Client: A phenylalanine sits among the lysines and arginines of this site on the CRISPR system Cms protein Csm2, from Armatimonadota. How does the starting minibinder meet it?

The target is: MNQQRRDDRGGRPPHQGGQQPQSAVNYQAMTDYFDEKGNLRKDVFVKWPKEIADNIRVSRTNMRRAFDLVSSMNFRIKMGEDRQAVLSSGIGSLHRFAQYQAGRDRTWDEAKRFIHPHCEAVLKDDKNFEGFYQLFQSVMAYLRR

The starting design is: MSEEDREEAKEIIRELIKRLKENPEKAEEISREYANILIKFAPELDPELFGGVLFAGWAVVNFESPEDFVEFVLEIL

Computed backbone of the complex, before any changes:
Amino acid sequence: MNQQRRDDRGGRPPHQGGQQPQSAVNYQAMTDYFDEKGNLRKDVFVKWPKEIADNIRVSRTNMRRAFDLVSSMNFRIKMGEDRQAVLSSGIGSLHRFAQYQAGRDRTWDEAKRFIHPHCEAVLKDDKNFEGFYQLFQSVMAYLRR
Amino acid sequence: MSEEDREEAKEIIRELIKRLKENPEKAEEISREYANILIKFAPELDPELFGGVLFAGWAVVNFESPEDFVEFVLEIL
């Protein structure tokens, strides 16, 4: 149980050249969901999701579209579908969804910067899905709109 | 949060802990009930999702004492 993170769509930096600002949030570091005893860290429920929610520009309503994919995976696993098959397909779909949204709407750039490293962590070790689900659920609770 | 609100929230959270220990089979229901009470201290939170966070935190995090859970909830608020 362990371990062991452009375009002209608004007031963004110049879409034709120049490097986009790097996110101040280290989303990759938040993929270490479990402590040494295999329990979920308190950070998963408070510290990390508050920081994530403070930086995401996507509304709670629109972000629900991404979270619904995660909730669906969780439900299907609980109902007895094959865990590896559900996660392999569903995490891939979520990764592509975030990529697609950010490609057409820059308000999704930060959401993608959150979603992608966590999807990758789950693909490396499917025990990480429980951590990702709880983190994402907590992010949804802290989003303001 | 004012110190008065913080002390009021602590008392409500201690009541929550008592209810959760006495009724483990209803933990999700109780967590949602108390999320709706505690939301007055953080009205920008979604109360249904907050209830889920309270329930999941209680169920899966290894708190060393009841006061650790109190501080956990206060950090959310």

Consultant: Every structure and outcome here is computed, and none is measured. That residue, target Phe45, lies on a helix and meets binder Val53, Val60, Val61 and Phe72. Binder Leu45 and Leu49 cover a second patch, target Met140, Ala141 and Tyr142, while binder Glu44 and Asp46 form salt bridges with target Arg144 and Arg60, respectively.

Client: What happens with Glu44Arg and Leu49Lys together in the binder?

Consultant: The variant ranks lower than the start. Loop residue Glu44 originally pairs with target Arg144, and Leu49, in helix 3, rests against target Met140 and Ala141. The model cannot place the variant reliably. Charge repulsion and a lysine in a nonpolar patch are both plausible causes, and their effects cannot be separated.

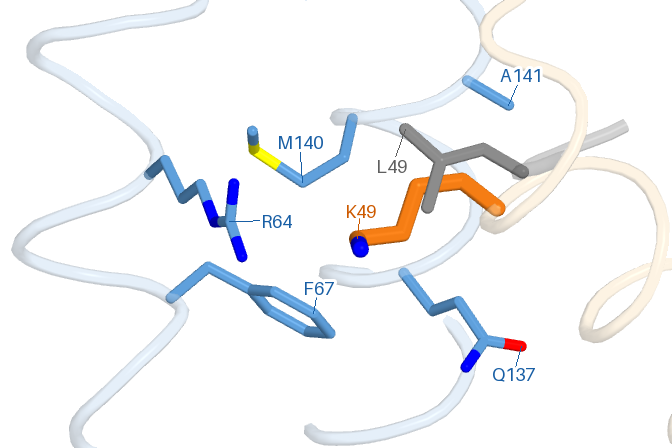
Leu49Lys near target Gln137, Met140 and Ala141, with the old side chain gray, the new one orange and target residues blue. Dashes in these pictures mark polar contacts in a single prediction; the description keeps to bonds found in a majority of the models.

Client: And Asn62Thr, in the loop after helix 3?

Consultant: Predicted affinity decreases. Asparagine lies against target Asn39, whereas the threonine variant has no dependable docked position. A side chain that branches near the backbone may suit this loop less well.

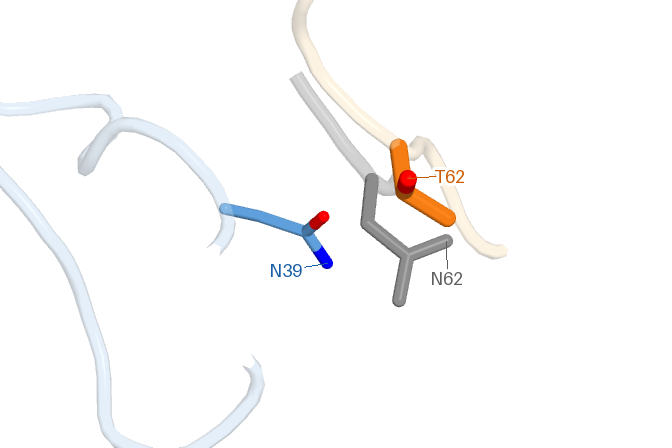
Asn62Thr beside target Asn39.

Client: What about Leu77Arg, at the binder's C-terminus?

Consultant: It is less likely to bind, by the model. Leucine makes no consistent contact with the target, and the variant's placement is uncertain, so the contacts do not explain this result.

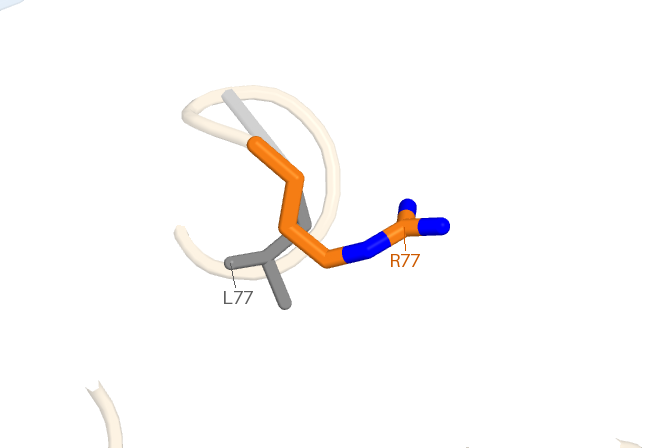
Leu77Arg, with no target residue near enough to be drawn.

Client: How does Gly57Gln, in helix 3, fare?

Consultant: It is predicted to bind worse, leaving the start as the best design so far. Glycine only grazes target Phe45, and with glutamine no convincing complex emerges. There may be too little room for a side chain.

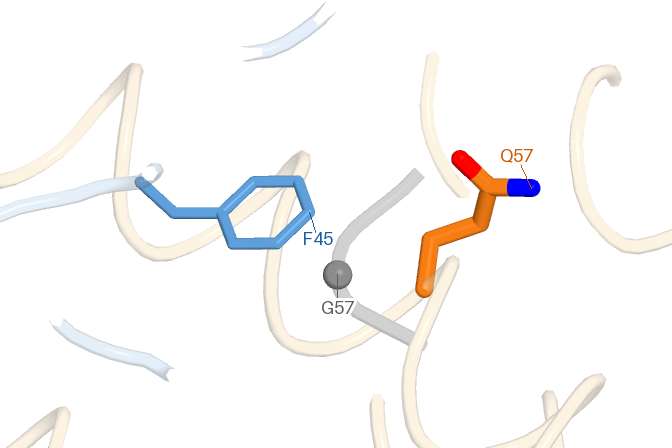
Gly57Gln near target Phe45, with the variant laid onto the earlier design's pose.

Client: What does Val60Met do, at the end of that helix?

Consultant: Predicted affinity increases greatly, and this becomes the best design so far. Valine touches target Leu40 and Phe45. Methionine lies against target Leu40, Glu130 and Gln134, and its backbone hydrogen-bonds to that of Leu40. Binder Asp68 also gains a salt bridge with target Lys42. The longer, flexible side chain probably reaches new surface while letting the backbones meet.

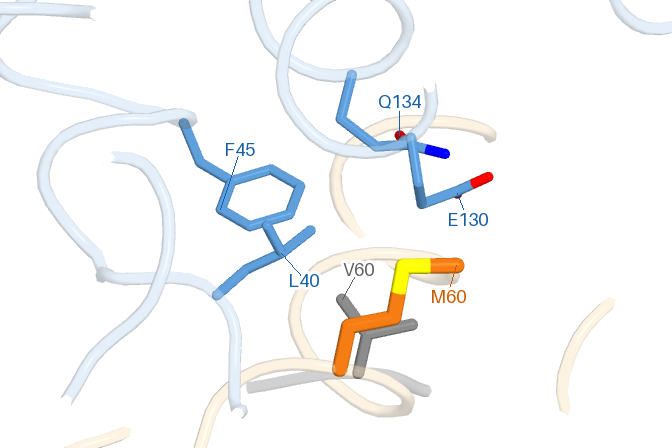
Val60Met among target Leu40, Phe45, Glu130 and Gln134.

Client: From there, what about Met60Arg with Phe72Leu?

Consultant: That variant ranks far lower. Arginine keeps the packing and backbone bond with target Leu40 and forms a salt bridge with Glu130, but loses Gln134. In helix 4, leucine retains target Lys42 and Val46 but gives up Phe45. Binder Val53 also leaves Phe45, Asp68 loses its salt bridge, and Ile76 loses its backbone hydrogen bond to target Lys50. The new charge pair apparently cannot offset these losses, though neither replacement can be blamed alone.

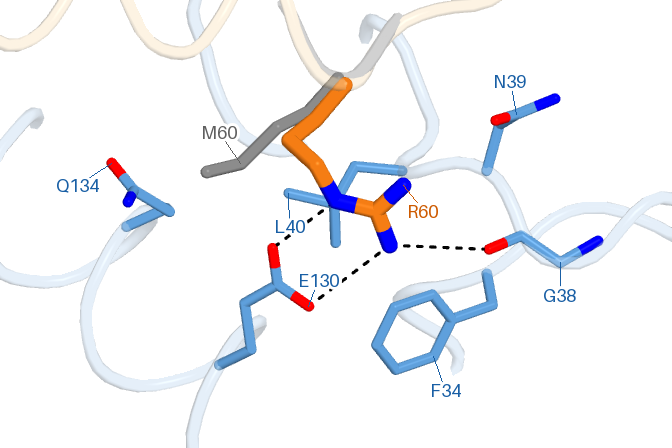
Met60Arg near target Asn39, Leu40, Glu130 and Gln134.

Client: And Glu44Gln by itself?

Consultant: Predicted affinity decreases sharply. In the Met60 design, binder Glu44 makes a backbone hydrogen bond to target Arg60; with glutamine, the model finds no reliable arrangement. That bond needs no particular side chain, so the likelier cause is the loss of negative charge near the target's arginines.

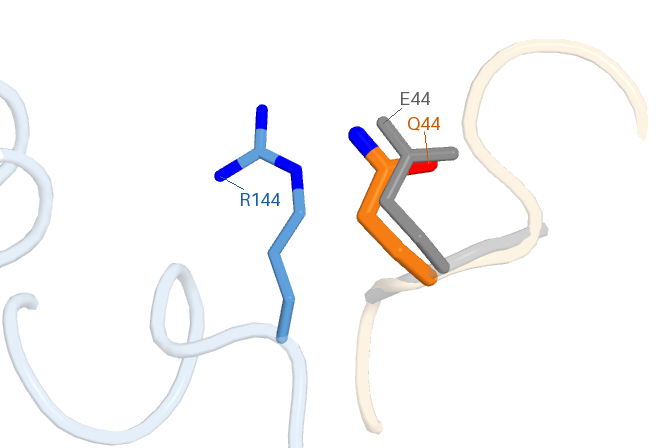
Glu44Gln near target Arg144, with the variant superposed on the earlier design's pose.

Client: What about its loop neighbor, with Leu45Lys?

Consultant: This one is predicted to bind worse. Leucine sits against target Tyr142, while lysine merely brushes it and Ala141. Binder Glu75 gains contact with target Val46, but Val53 loses target Phe45 and Ile76 loses its bond to target Lys50. The tyrosine ring seems to prefer a compact nonpolar partner.

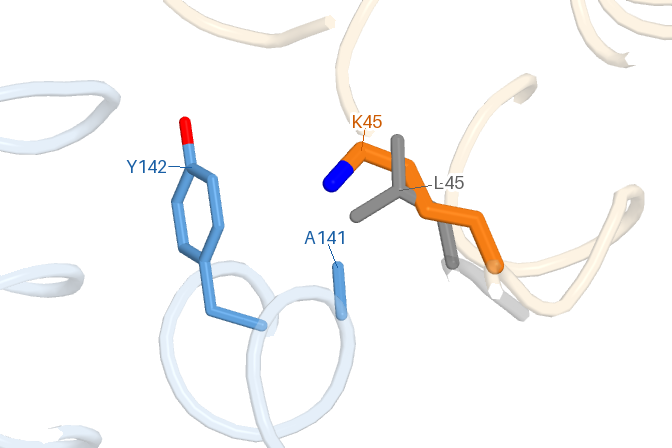
Leu45Lys beside target Ala141 and Tyr142.

Client: How do Leu45Ile and Val61Pro do together?

Consultant: The variant is far less likely to bind, by the model. Isoleucine loses target Tyr142 and only skims Ala141 and Arg144. Proline, just after helix 3, exchanges valine's contacts with target Lys42 and Phe45 for Asn39. Binder Met60 shifts onto Lys42 and Phe45, losing its packing and backbone bond with Leu40. Binder Val53 leaves Phe45, and Asp46 gains a salt bridge with target Arg64. Either replacement could drive this rearrangement, since both restrict a loop's shape.

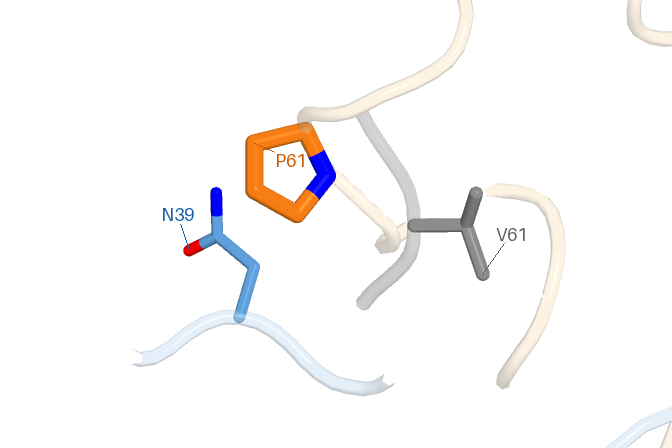
Val61Pro near target Asn39, with the old binder laid onto the new pose.

Client: What does Leu49Asp give?

Consultant: A large decrease in predicted affinity. Leucine covers target Met140 and Ala141, and the aspartate variant cannot be docked with confidence. Burying a carboxylate against nonpolar side chains is costly, which probably matters even at a site rich in positive charge.

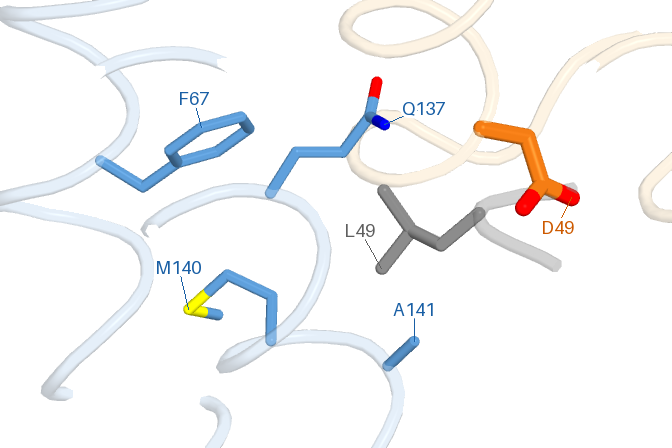
Leu49Asp among target Phe67, Gln137, Met140 and Ala141.

Client: And Phe63Gln, in the loop before helix 4?

Consultant: It ranks far lower. The phenylalanine lies against target Lys42, and glutamine leaves the binder without a settled position. Lysine has a long hydrocarbon stem, which a ring may cover better than an amide does.

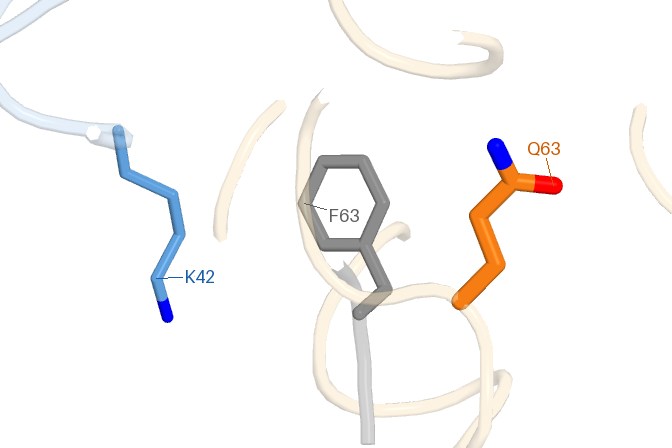
Phe63Gln beside target Lys42, with the variant overlaid on the earlier design's pose.

Client: How about Glu44Asp?

Consultant: It is predicted to bind better, so Asp44 joins Met60 in the best design so far. Both acids make the same backbone hydrogen bond to target Arg60, so the contacts do not explain the gain. The shorter side chain may hold its charge in a more useful place.

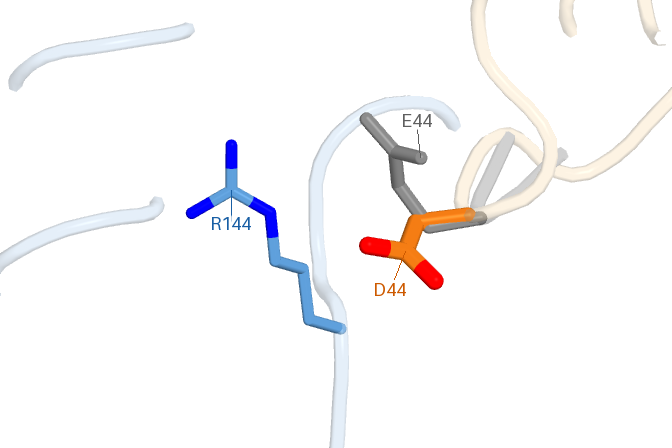
Glu44Asp beside target Arg144.

Client: What comes of Leu49Ile with Ile76Leu?

Consultant: Predicted affinity decreases. Binder Ile49 keeps target Met140 and Ala141 and adds Gln137. In helix 4, Leu76 keeps target Tyr142 and adds Val46, but lacks the backbone bond to Lys50. Binder Glu75 also reaches Val46, while Val53 loses target Phe45 and Asp68 loses its salt bridge. Moving a methyl branch may disturb the wider fit, though which replacement matters is unresolved.

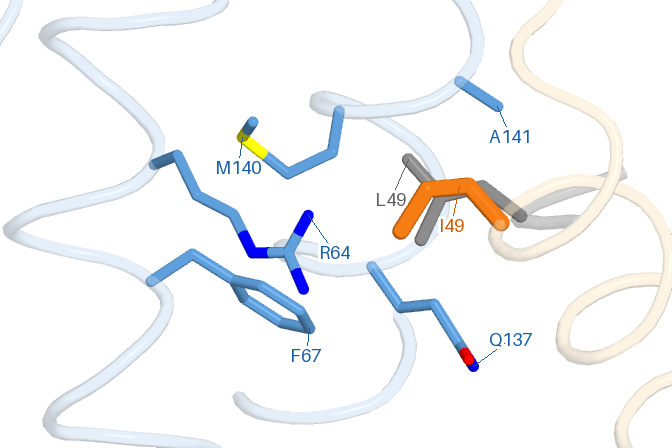
Leu49Ile near target Arg64, Phe67, Gln137, Met140 and Ala141.

Client: And Met60Val with Phe63His?

Consultant: That pair is predicted to bind much worse. Methionine engages target Leu40 and Gln134, and phenylalanine covers target Lys42; without them, no trustworthy complex appears. Valine at 60 and a polar residue at 63 each rank far lower in earlier comparisons, so both may contribute.

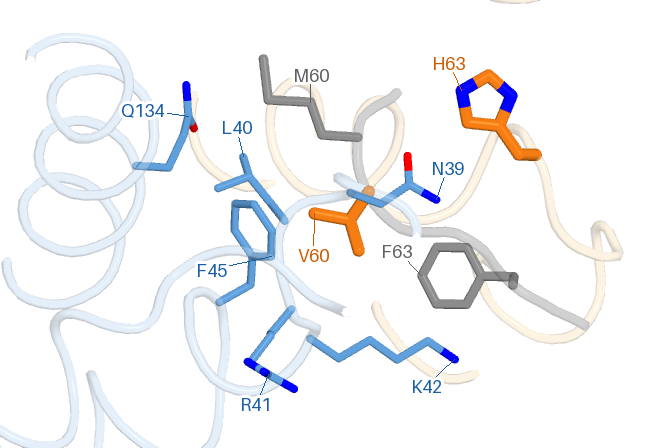
Met60Val and Phe63His near target Leu40, Lys42, Phe45 and Gln134.

Client: What about Gly52Glu with Glu75Ala?

Consultant: The variant ranks higher, and both replacements enter the best design so far. In helix 3, Glu52 just brushes target Gln137, as glycine does. In helix 4, Ala75 keeps glutamate's backbone hydrogen bond to target Lys50. These unchanged contacts offer no explanation. Both new residues are good helix formers, which may steady the binder, but neither can be credited alone.

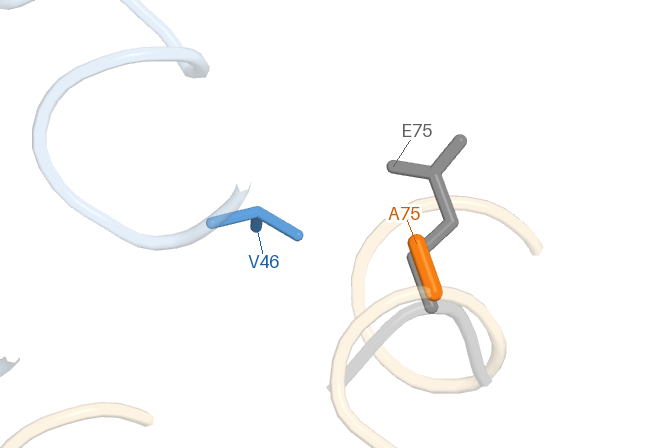
Glu75Ala near target Val46.

Client: How does Phe72Pro fare?

Consultant: By the model, it is much less likely to bind. Phenylalanine spans target Lys42, Phe45 and Val46, while the proline variant has no credible placement. Proline removes the aromatic surface and probably distorts helix 4, because it cannot donate a backbone hydrogen bond.

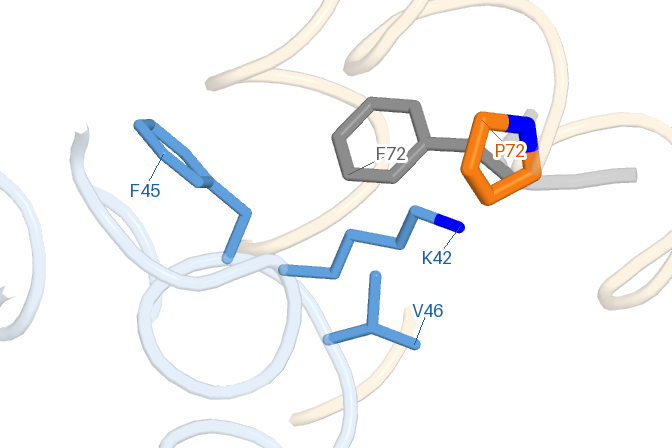
Phe72Pro by target Lys42, Phe45 and Val46, with the variant laid onto the earlier design's pose.

Client: And Met60Phe?

Consultant: Predicted affinity decreases steeply. Phenylalanine preserves the packing and backbone bond with target Leu40 but loses methionine's contact with Gln134. Being nonpolar seems insufficient here, perhaps because a rigid ring cannot follow the surface as methionine can.

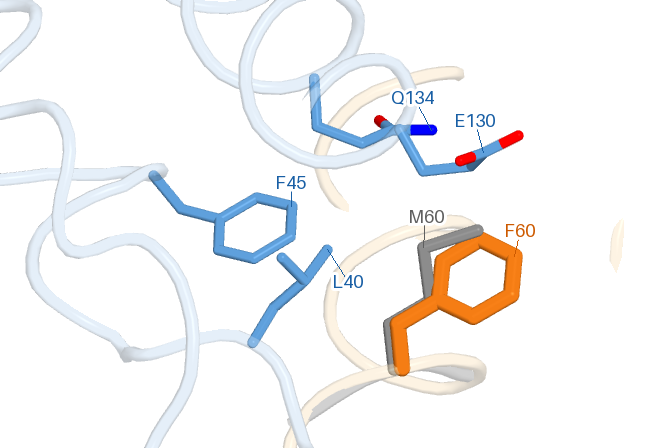
Met60Phe among target Leu40, Phe45, Glu130 and Gln134.

Client: Which design is best overall?

Consultant: The one carrying Glu44Asp, Gly52Glu, Val60Met and Glu75Ala. It ranks far higher than the start, and its interface is predicted with confidence.

Its sequence is: MSEEDREEAKEIIRELIKRLKENPEKAEEISREYANILIKFAPDLDPELFGEVLFAGWAMVNFESPEDFVEFVLAIL

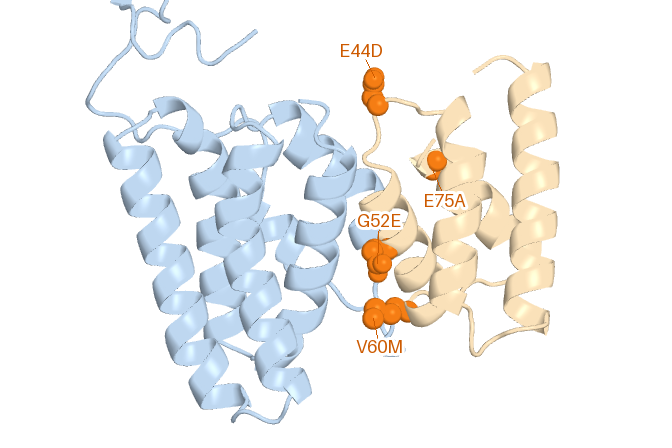
The whole final complex, with the target pale blue, the binder pale orange and side chains that differ from the start as orange spheres.

Client: So what does this target want from a binder?

Consultant: The predictions favor a closely fitted nonpolar center with acids at its edges. Binder Val53, Ala56, Val61 and Phe72 surround target Phe45, and Phe63 covers target Lys42. At binder position 60, methionine outranks valine, arginine and phenylalanine, and it alone combines the backbone bond to target Leu40 with contact to Gln134. At the second patch, the model prefers binder Leu49 against target Met140 and Ala141, and binder Leu45 and Ile76 against target Tyr142.

Around the edge of the final complex, binder Asp44, Asp46 and Asp68 pair with target Arg144, Arg60 and Lys42, respectively. Binder positions 75 and 76 hold target Lys50 through their backbones, so alanine suffices at 75.

The predictions argue against charged residues at binder positions 45 and 49, polar ones at 63, removing the acid at 44, and threonine at 62 or arginine at 77. They also suggest keeping 57 small, keeping proline out of the interface, and treating even exchanges of leucine and isoleucine as real changes of shape.